Reading a nanobody interface with Ribonuclease VapC

The target is Ribonuclease VapC from an unclassified Bacteroidota: METRRIADVFLDTGHVVALADPRDRHHAIAREWSEQGSRSQGQVVTTRAVLVEIGNILSSVKSRSFAAQYITAVERAPAFEVVPLSEKLFRRGFELFEEREDKAWGLTDCISFVAMRDRKLRDALSADGDFQQAGFNALLRS

The starting nanobody is: QVQLQESGGGLVQAGGSLRLSCAASGNIYDLIYIGWYRQAPGKEREFVAAILLDFLKYYADSVKGRFTISRDNAKNTVYLQMNSLKPEDTAVYYCASGAGTYWGQGTQVTVSS

Folding the sequences together gives this model.
Amino acid sequence: METRRIADVFLDTGHVVALADPRDRHHAIAREWSEQGSRSQGQVVTTRAVLVEIGNILSSVKSRSFAAQYITAVERAPAFEVVPLSEKLFRRGFELFEEREDKAWGLTDCISFVAMRDRKLRDALSADGDFQQAGFNALLRS
Amino acid sequence: QVQLQESGGGLVQAGGSLRLSCAASGNIYDLIYIGWYRQAPGKEREFVAAILLDFLKYYADSVKGRFTISRDNAKNTVYLQMNSLKPEDTAVYYCASGAGTYWGQGTQVTVSS
């Protein structure tokens, strides 16, 4: 009898960018994690700020349809949880952004780090070194 | 433009199986996401399952483990294999694409006790 729960993970923009392009050097590992996630019972957590960033980065004529349809899946499937971008969450992310003058962390990443700490998440679907610098596991780098 | 045609609905006994098909044609950029939705009388339309690309598969909690979505790219057709059907699965089933812009006409699924 199995009682172990599969750990929840955070969805970062870099994972979605990697899925969008079969030539992306992280495409294969992003696909593997997505397929493994479809069989797991864990939640995939992200923020509204990440969804905005996905839409902005994948906004070209060739990529925007994928972005719109991916965001639709995230909003409709119960395996995903989208953390609202509340004033409190934004302010805390912005304070982290200001405080770490020694880092090149984007504001979206700072908001993500706050959300992850609040939810006690350790793992991120990301290839971004900033997640590792912040003390999280960047799963696409493994 | 996208055209979607559902088929495979019908009457089936509880515990039985059906396979729905969604034949799709049109602009390939609007066919990246194909989703199945259902609407029972007096209820709002609800998400059932979706496939994004050929490998990203998502399911509503009420159907997970019983329904399987798949895509045959050669036929440009998405399938919904529905096993262990329950009376609660009775609804009109729709396929949709293009972030919810394009919808088929629907196919009736009736599960009798």

Every structure and binding effect here comes from computer prediction, not experiment. Residues are numbered sequentially along each chain, not by an antibody scheme.

The nanobody sits mainly on helices. Its CDR1 backbone hydrogen-bonds to target Q69, and CDR2 spreads across target R31, S34, E35, F66, Y70 and F80. Framework residues Y37, F47 and D61 meet the target's R76 to P78 stretch, while A99 in CDR3 rests on target A68. Each round mutates the reference, the best design so far.

Round 1. Does the L52Y+L53M variant hold onto the target as well as the start? Result: no, it is predicted to hold far less well. In the reference, these CDR2 leucines lie against target Q69 and Y70 (L52) and F66 (L53). The variant has no reliable pose. A bulky tyrosine may crowd the helix, though methionine could share the blame.

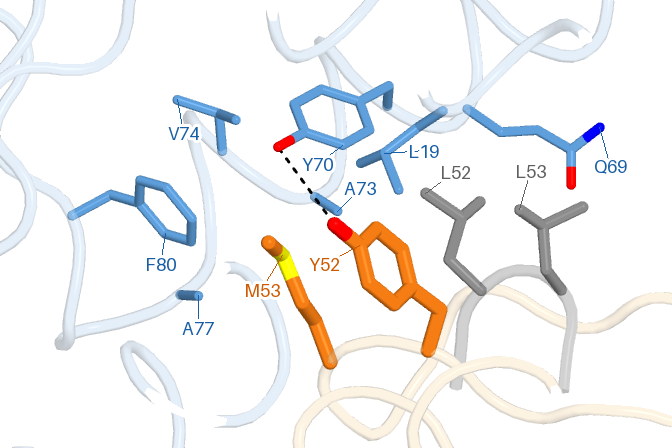
L52Y+L53M near target Q69, Y70 and A73, with old side chains gray, new ones orange and target residues blue. Dashes in these pictures mark polar contacts in a single prediction; the text counts only contacts that most of the models share.

Round 2. A quick check on L52Y+F55L: gain, loss or wash? Result: a large predicted loss, with no dependable placement. Binder F55 normally covers target R31 and E35, and leucine offers less surface. L52Y appears in both setbacks, making it suspect without isolating it.

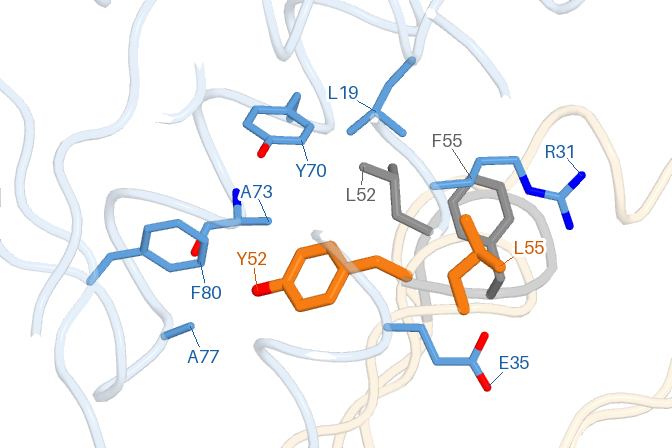
L52Y+F55L beside target R31, E35 and Y70.

Round 3. Should D54E+Y58L be avoided? Result: yes, predicted binding drops sharply. Binder D54 has no lasting target contact, whereas Y58 lies across target A73, A77 and F80. Losing that ring on a nonpolar patch seems the likelier cause, but the variant's pose is too uncertain to tell.

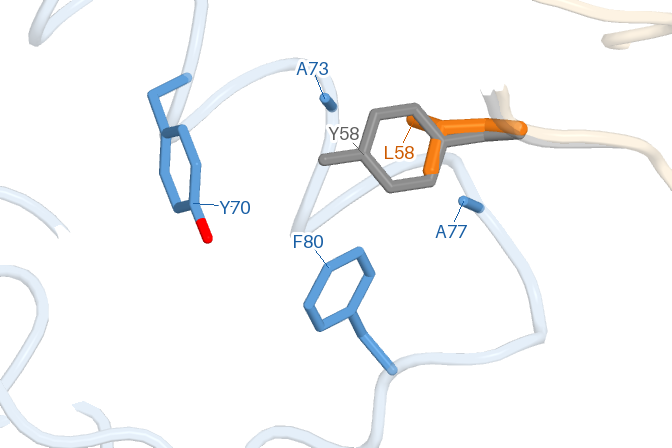
Y58L overlaid on the reference pose, near target A73, A77 and F80.

Round 4. Would swapping the reference for Y59F+A99Y improve our hit? Result: no, it is a major predicted setback, and no clear pose emerges. Binder Y59 only grazes target P78. The small A99 fits against target A68, where tyrosine may lack room.

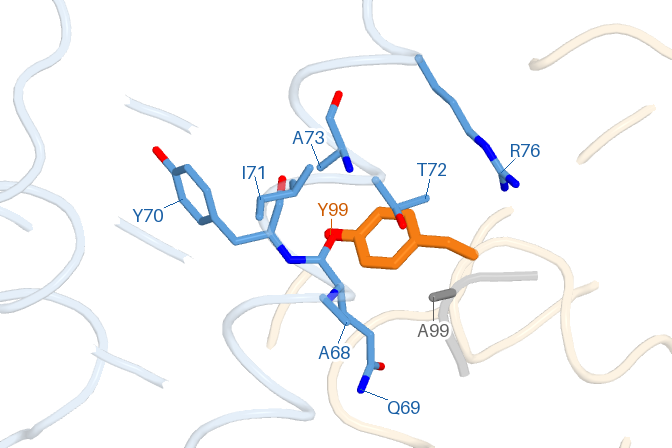
A99Y overlaid on the reference pose, near target A68, Q69 and T72.

Round 5. Does Y33F+G98S bring stronger binding than the reference? Result: yes, stronger binding is predicted, and this becomes the reference. Without the hydroxyl, binder F33 keeps the backbone hydrogen bond to target Q69 and the packing on Q69, T72 and A73. Position 98 shifts its faint touch from target Q69 to T72.

Elsewhere, binder D30 replaces Y29 in bonding to target Q69, L52 reaches target A73, and L56 reaches target E35. Binder Y37 loses its hydrogen bond to target R76, and A99 leaves target A68. These trades do not single out either mutation.

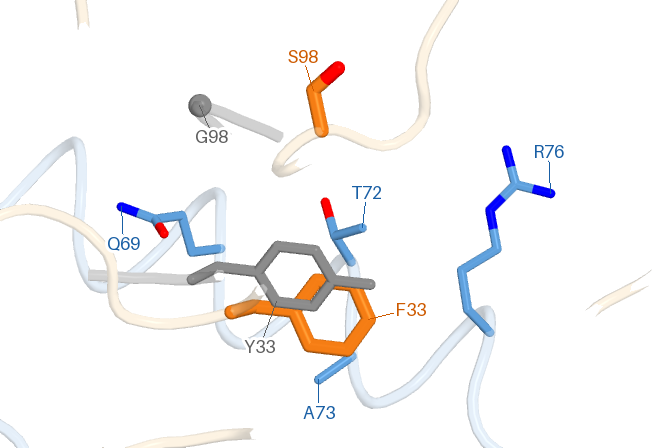
Y33F+G98S beside target Q69, T72 and A73.

Round 6. What does D30L+F55Q do to the strength of the complex? Result: it weakens it greatly in the prediction, leaving no trustworthy pose. Binder D30 bonds to target Q69 through its backbone, which leucine retains, although the loop could change shape. Glutamine at 55 gives up the flat ring that lies on target R31 and E35. Either could matter.

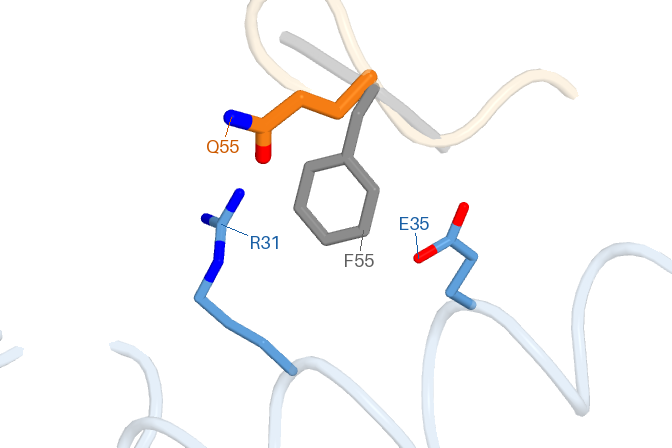
F55Q overlaid on the reference pose, beside target R31 and E35.

Round 7. Does Y29D+S98G hold on as well as the reference? Result: yes, it is predicted to hold far better, and both mutations carry forward. Neither tyrosine nor aspartate at 29 makes steady target contact, and the restored G98 just brushes target Q69 and T72. Binder Y37 regains its hydrogen bond to target R76, while A99 trades a backbone bond to target T72 for packing on A68. The effect may be indirect, perhaps through loop shape.

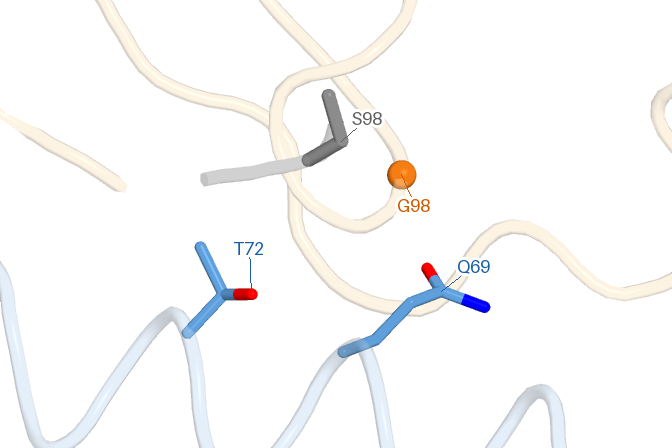
S98G beside target Q69 and T72.

Round 8. Is I32T+L53K a gain, a loss or a wash? Result: a large predicted loss. Binder I32 packs against target F66 and Q69 and backbone-bonds to Q69, but threonine merely grazes Q69. Lysine at 53 keeps leucine's contact with target F66 but loses L19. The nanobody shifts, breaking its D30 bond to target Q69 and its Y37 bond to target R76. The surface around target F66 probably prefers nonpolar partners.

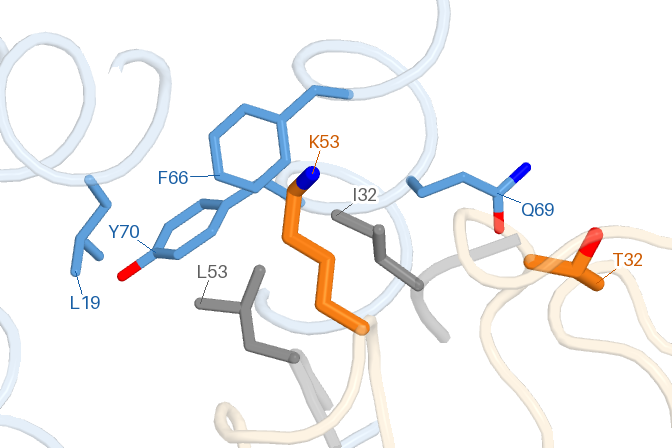
I32T+L53K near target L19, F66 and Q69.

Round 9. Is I32V+F55I one to avoid? Result: yes, modelled binding falls steeply, with no settled pose. Both replacements stay hydrophobic but are smaller. Valine may fall short of target F66, and isoleucine may cover target R31 and E35 poorly, suggesting that shape matters as well as greasiness.

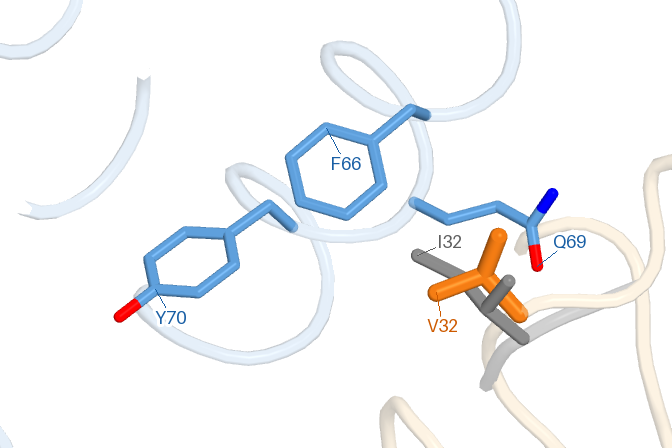
I32V near target F66, Q69 and Y70.

Round 10. Would moving to F55L+G98D improve our hit? Result: no, a major setback is predicted, and the placement is uncertain. Again binder position 55 loses its ring over target R31 and E35. Aspartate also puts a charge where G98 skims target Q69 and T72, so the blame remains shared.

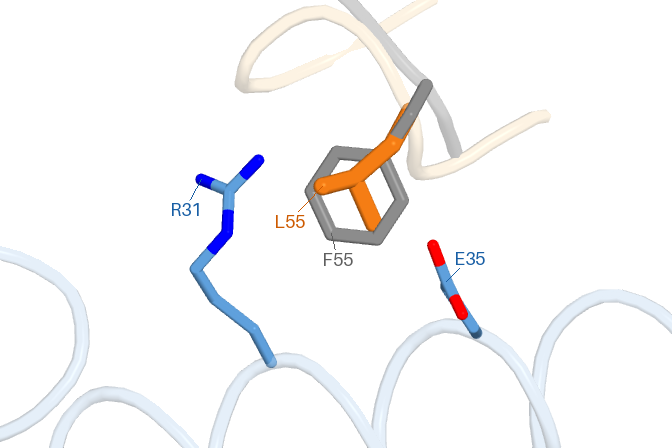
F55L beside target R31 and E35.

Round 11. Does G98L+A99Y bring stronger binding? Result: no, predicted binding weakens greatly, without a credible pose. Two small CDR3 residues facing target A68, Q69 and T72 become bulky. As in round 4, crowding against the helix is plausible.

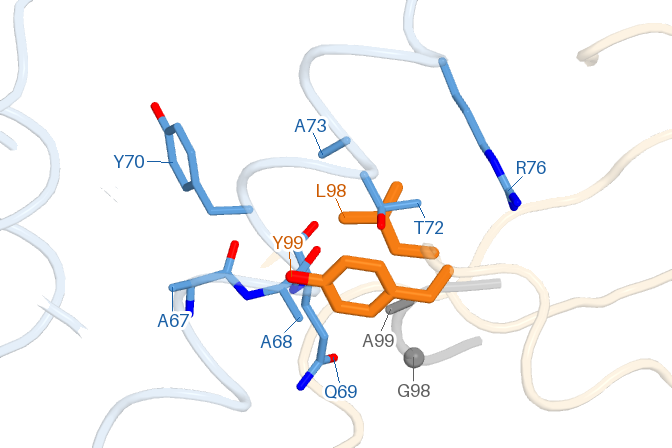
G98L+A99Y overlaid on the reference pose, near target A68, Q69 and T72.

Round 12. What does L56A+Y58V do to the complex? Result: it is predicted to weaken it severely, and no firm pose remains. Binder L56 lies on target S34, E35 and S38, and Y58 on target S38, A77, A79 and F80. Shrinking both probably strips away packing between these parts of the target.

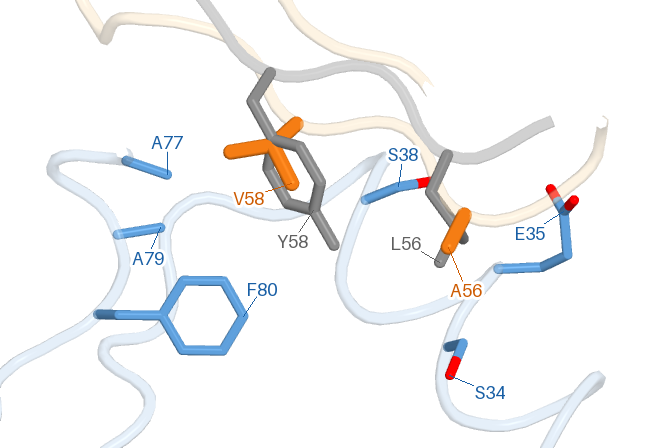
L56A+Y58V near target S34, E35, S38, A77 and F80.

Round 13. Does L52I+G98R hold on as well as before? Result: no, its predicted hold is far weaker. Isoleucine at 52 keeps target Y70 but exchanges A73 for F66, and arginine at 98 presses on target Q69, which glycine only brushed. The pose moves. Binder D29 and I32 reach target S65, and D29 takes over from D30 in bonding to target Q69, but F33 leaves target T72 and Y37 loses its bond to target R76. New contacts need not make up for old ones.

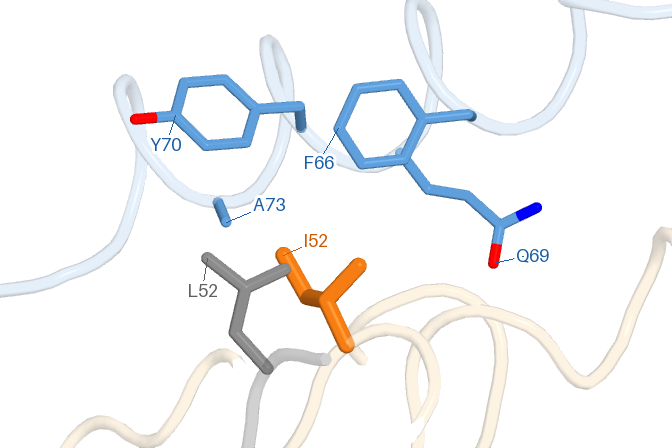
L52I near target F66, Y70 and A73.

Round 14. A quick check on F33Y+G100L: gain, loss or wash? Result: a predicted gain, making this the reference. Binder Y33 keeps its backbone bond to target Q69 and its packing on T72 and A73, and adds packing on Q69. Leucine at 100 lies against target T72 and R76, which glycine hardly reached. Binder Y37's bond to target R76 and L56's contact with target S38 disappear. Leucine covering threonine's methyl and arginine's hydrocarbon stem is a plausible benefit, though it is not tested alone.

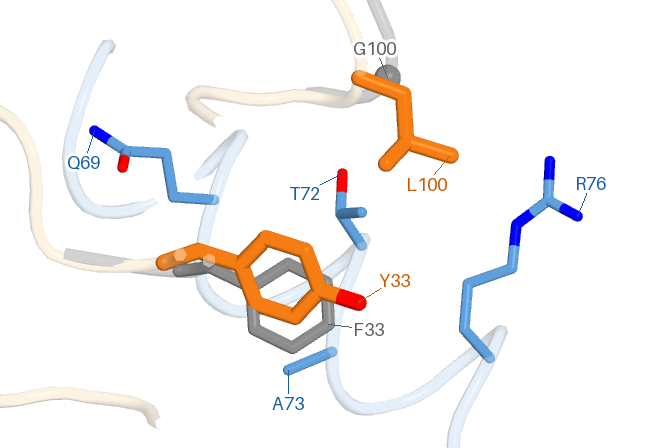
F33Y+G100L beside target Q69, T72, A73 and R76.

Round 15. Should L53E+F55W be avoided? Result: yes, predicted binding drops sharply. Tryptophan at 55 keeps target R31 and E35 and adds L19 and S34, but glutamate at 53 nearly loses target F66. Binder D30 gains a backbone bond to target S65, while L56 leaves target E35 and Y58 leaves target S38 and A79. A charge beside target F66 may be costly, as in round 8, or the larger ring may displace its neighbours.

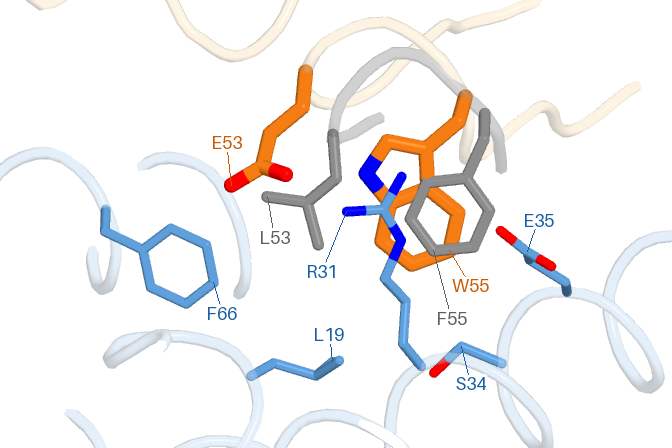
L53E+F55W near target L19, R31, E35 and F66.

The best design overall comes from round 14: QVQLQESGGGLVQAGGSLRLSCAASGNIDDLIYIGWYRQAPGKEREFVAAILLDFLKYYADSVKGRFTISRDNAKNTVYLQMNSLKPEDTAVYYCASGALTYWGQGTQVTVSS

It differs from the start only by Y29D+G100L, has a confidently modelled interface, and is predicted to bind far better.

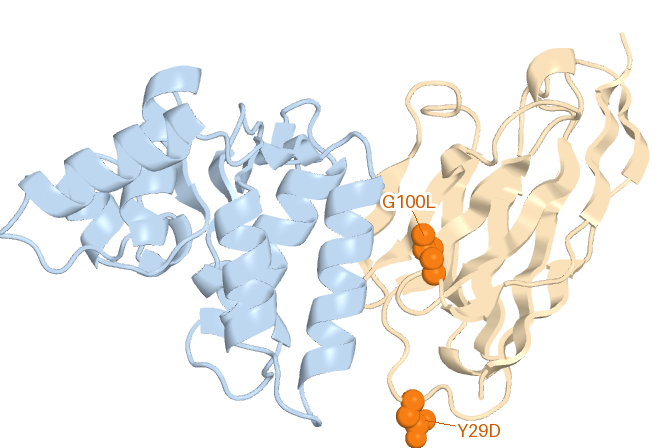
The final complex, with the target pale blue, the binder pale orange and side chains that differ from the start as orange spheres.

What does this target want? Mutations always come in pairs here, so single-position preferences are inferences. The predictions favor a CDR1 backbone that hydrogen-bonds to target Q69, with phenylalanine or tyrosine at binder position 33 over target T72 and A73. They favor hydrophobic I32, L52 and L53 around target F66 and Y70, F55 and L56 along the target's R31 to E35 stretch, and aromatic Y58 and F47 across target R76 to F80. The best design also has aspartate at 29, small residues at 98 and 99, and leucine at 100 against target T72 and R76. The predictions argue against charges at binder position 53, bulk at 98 or 99, and shrinking the side chains at 32, 55, 56 or 58.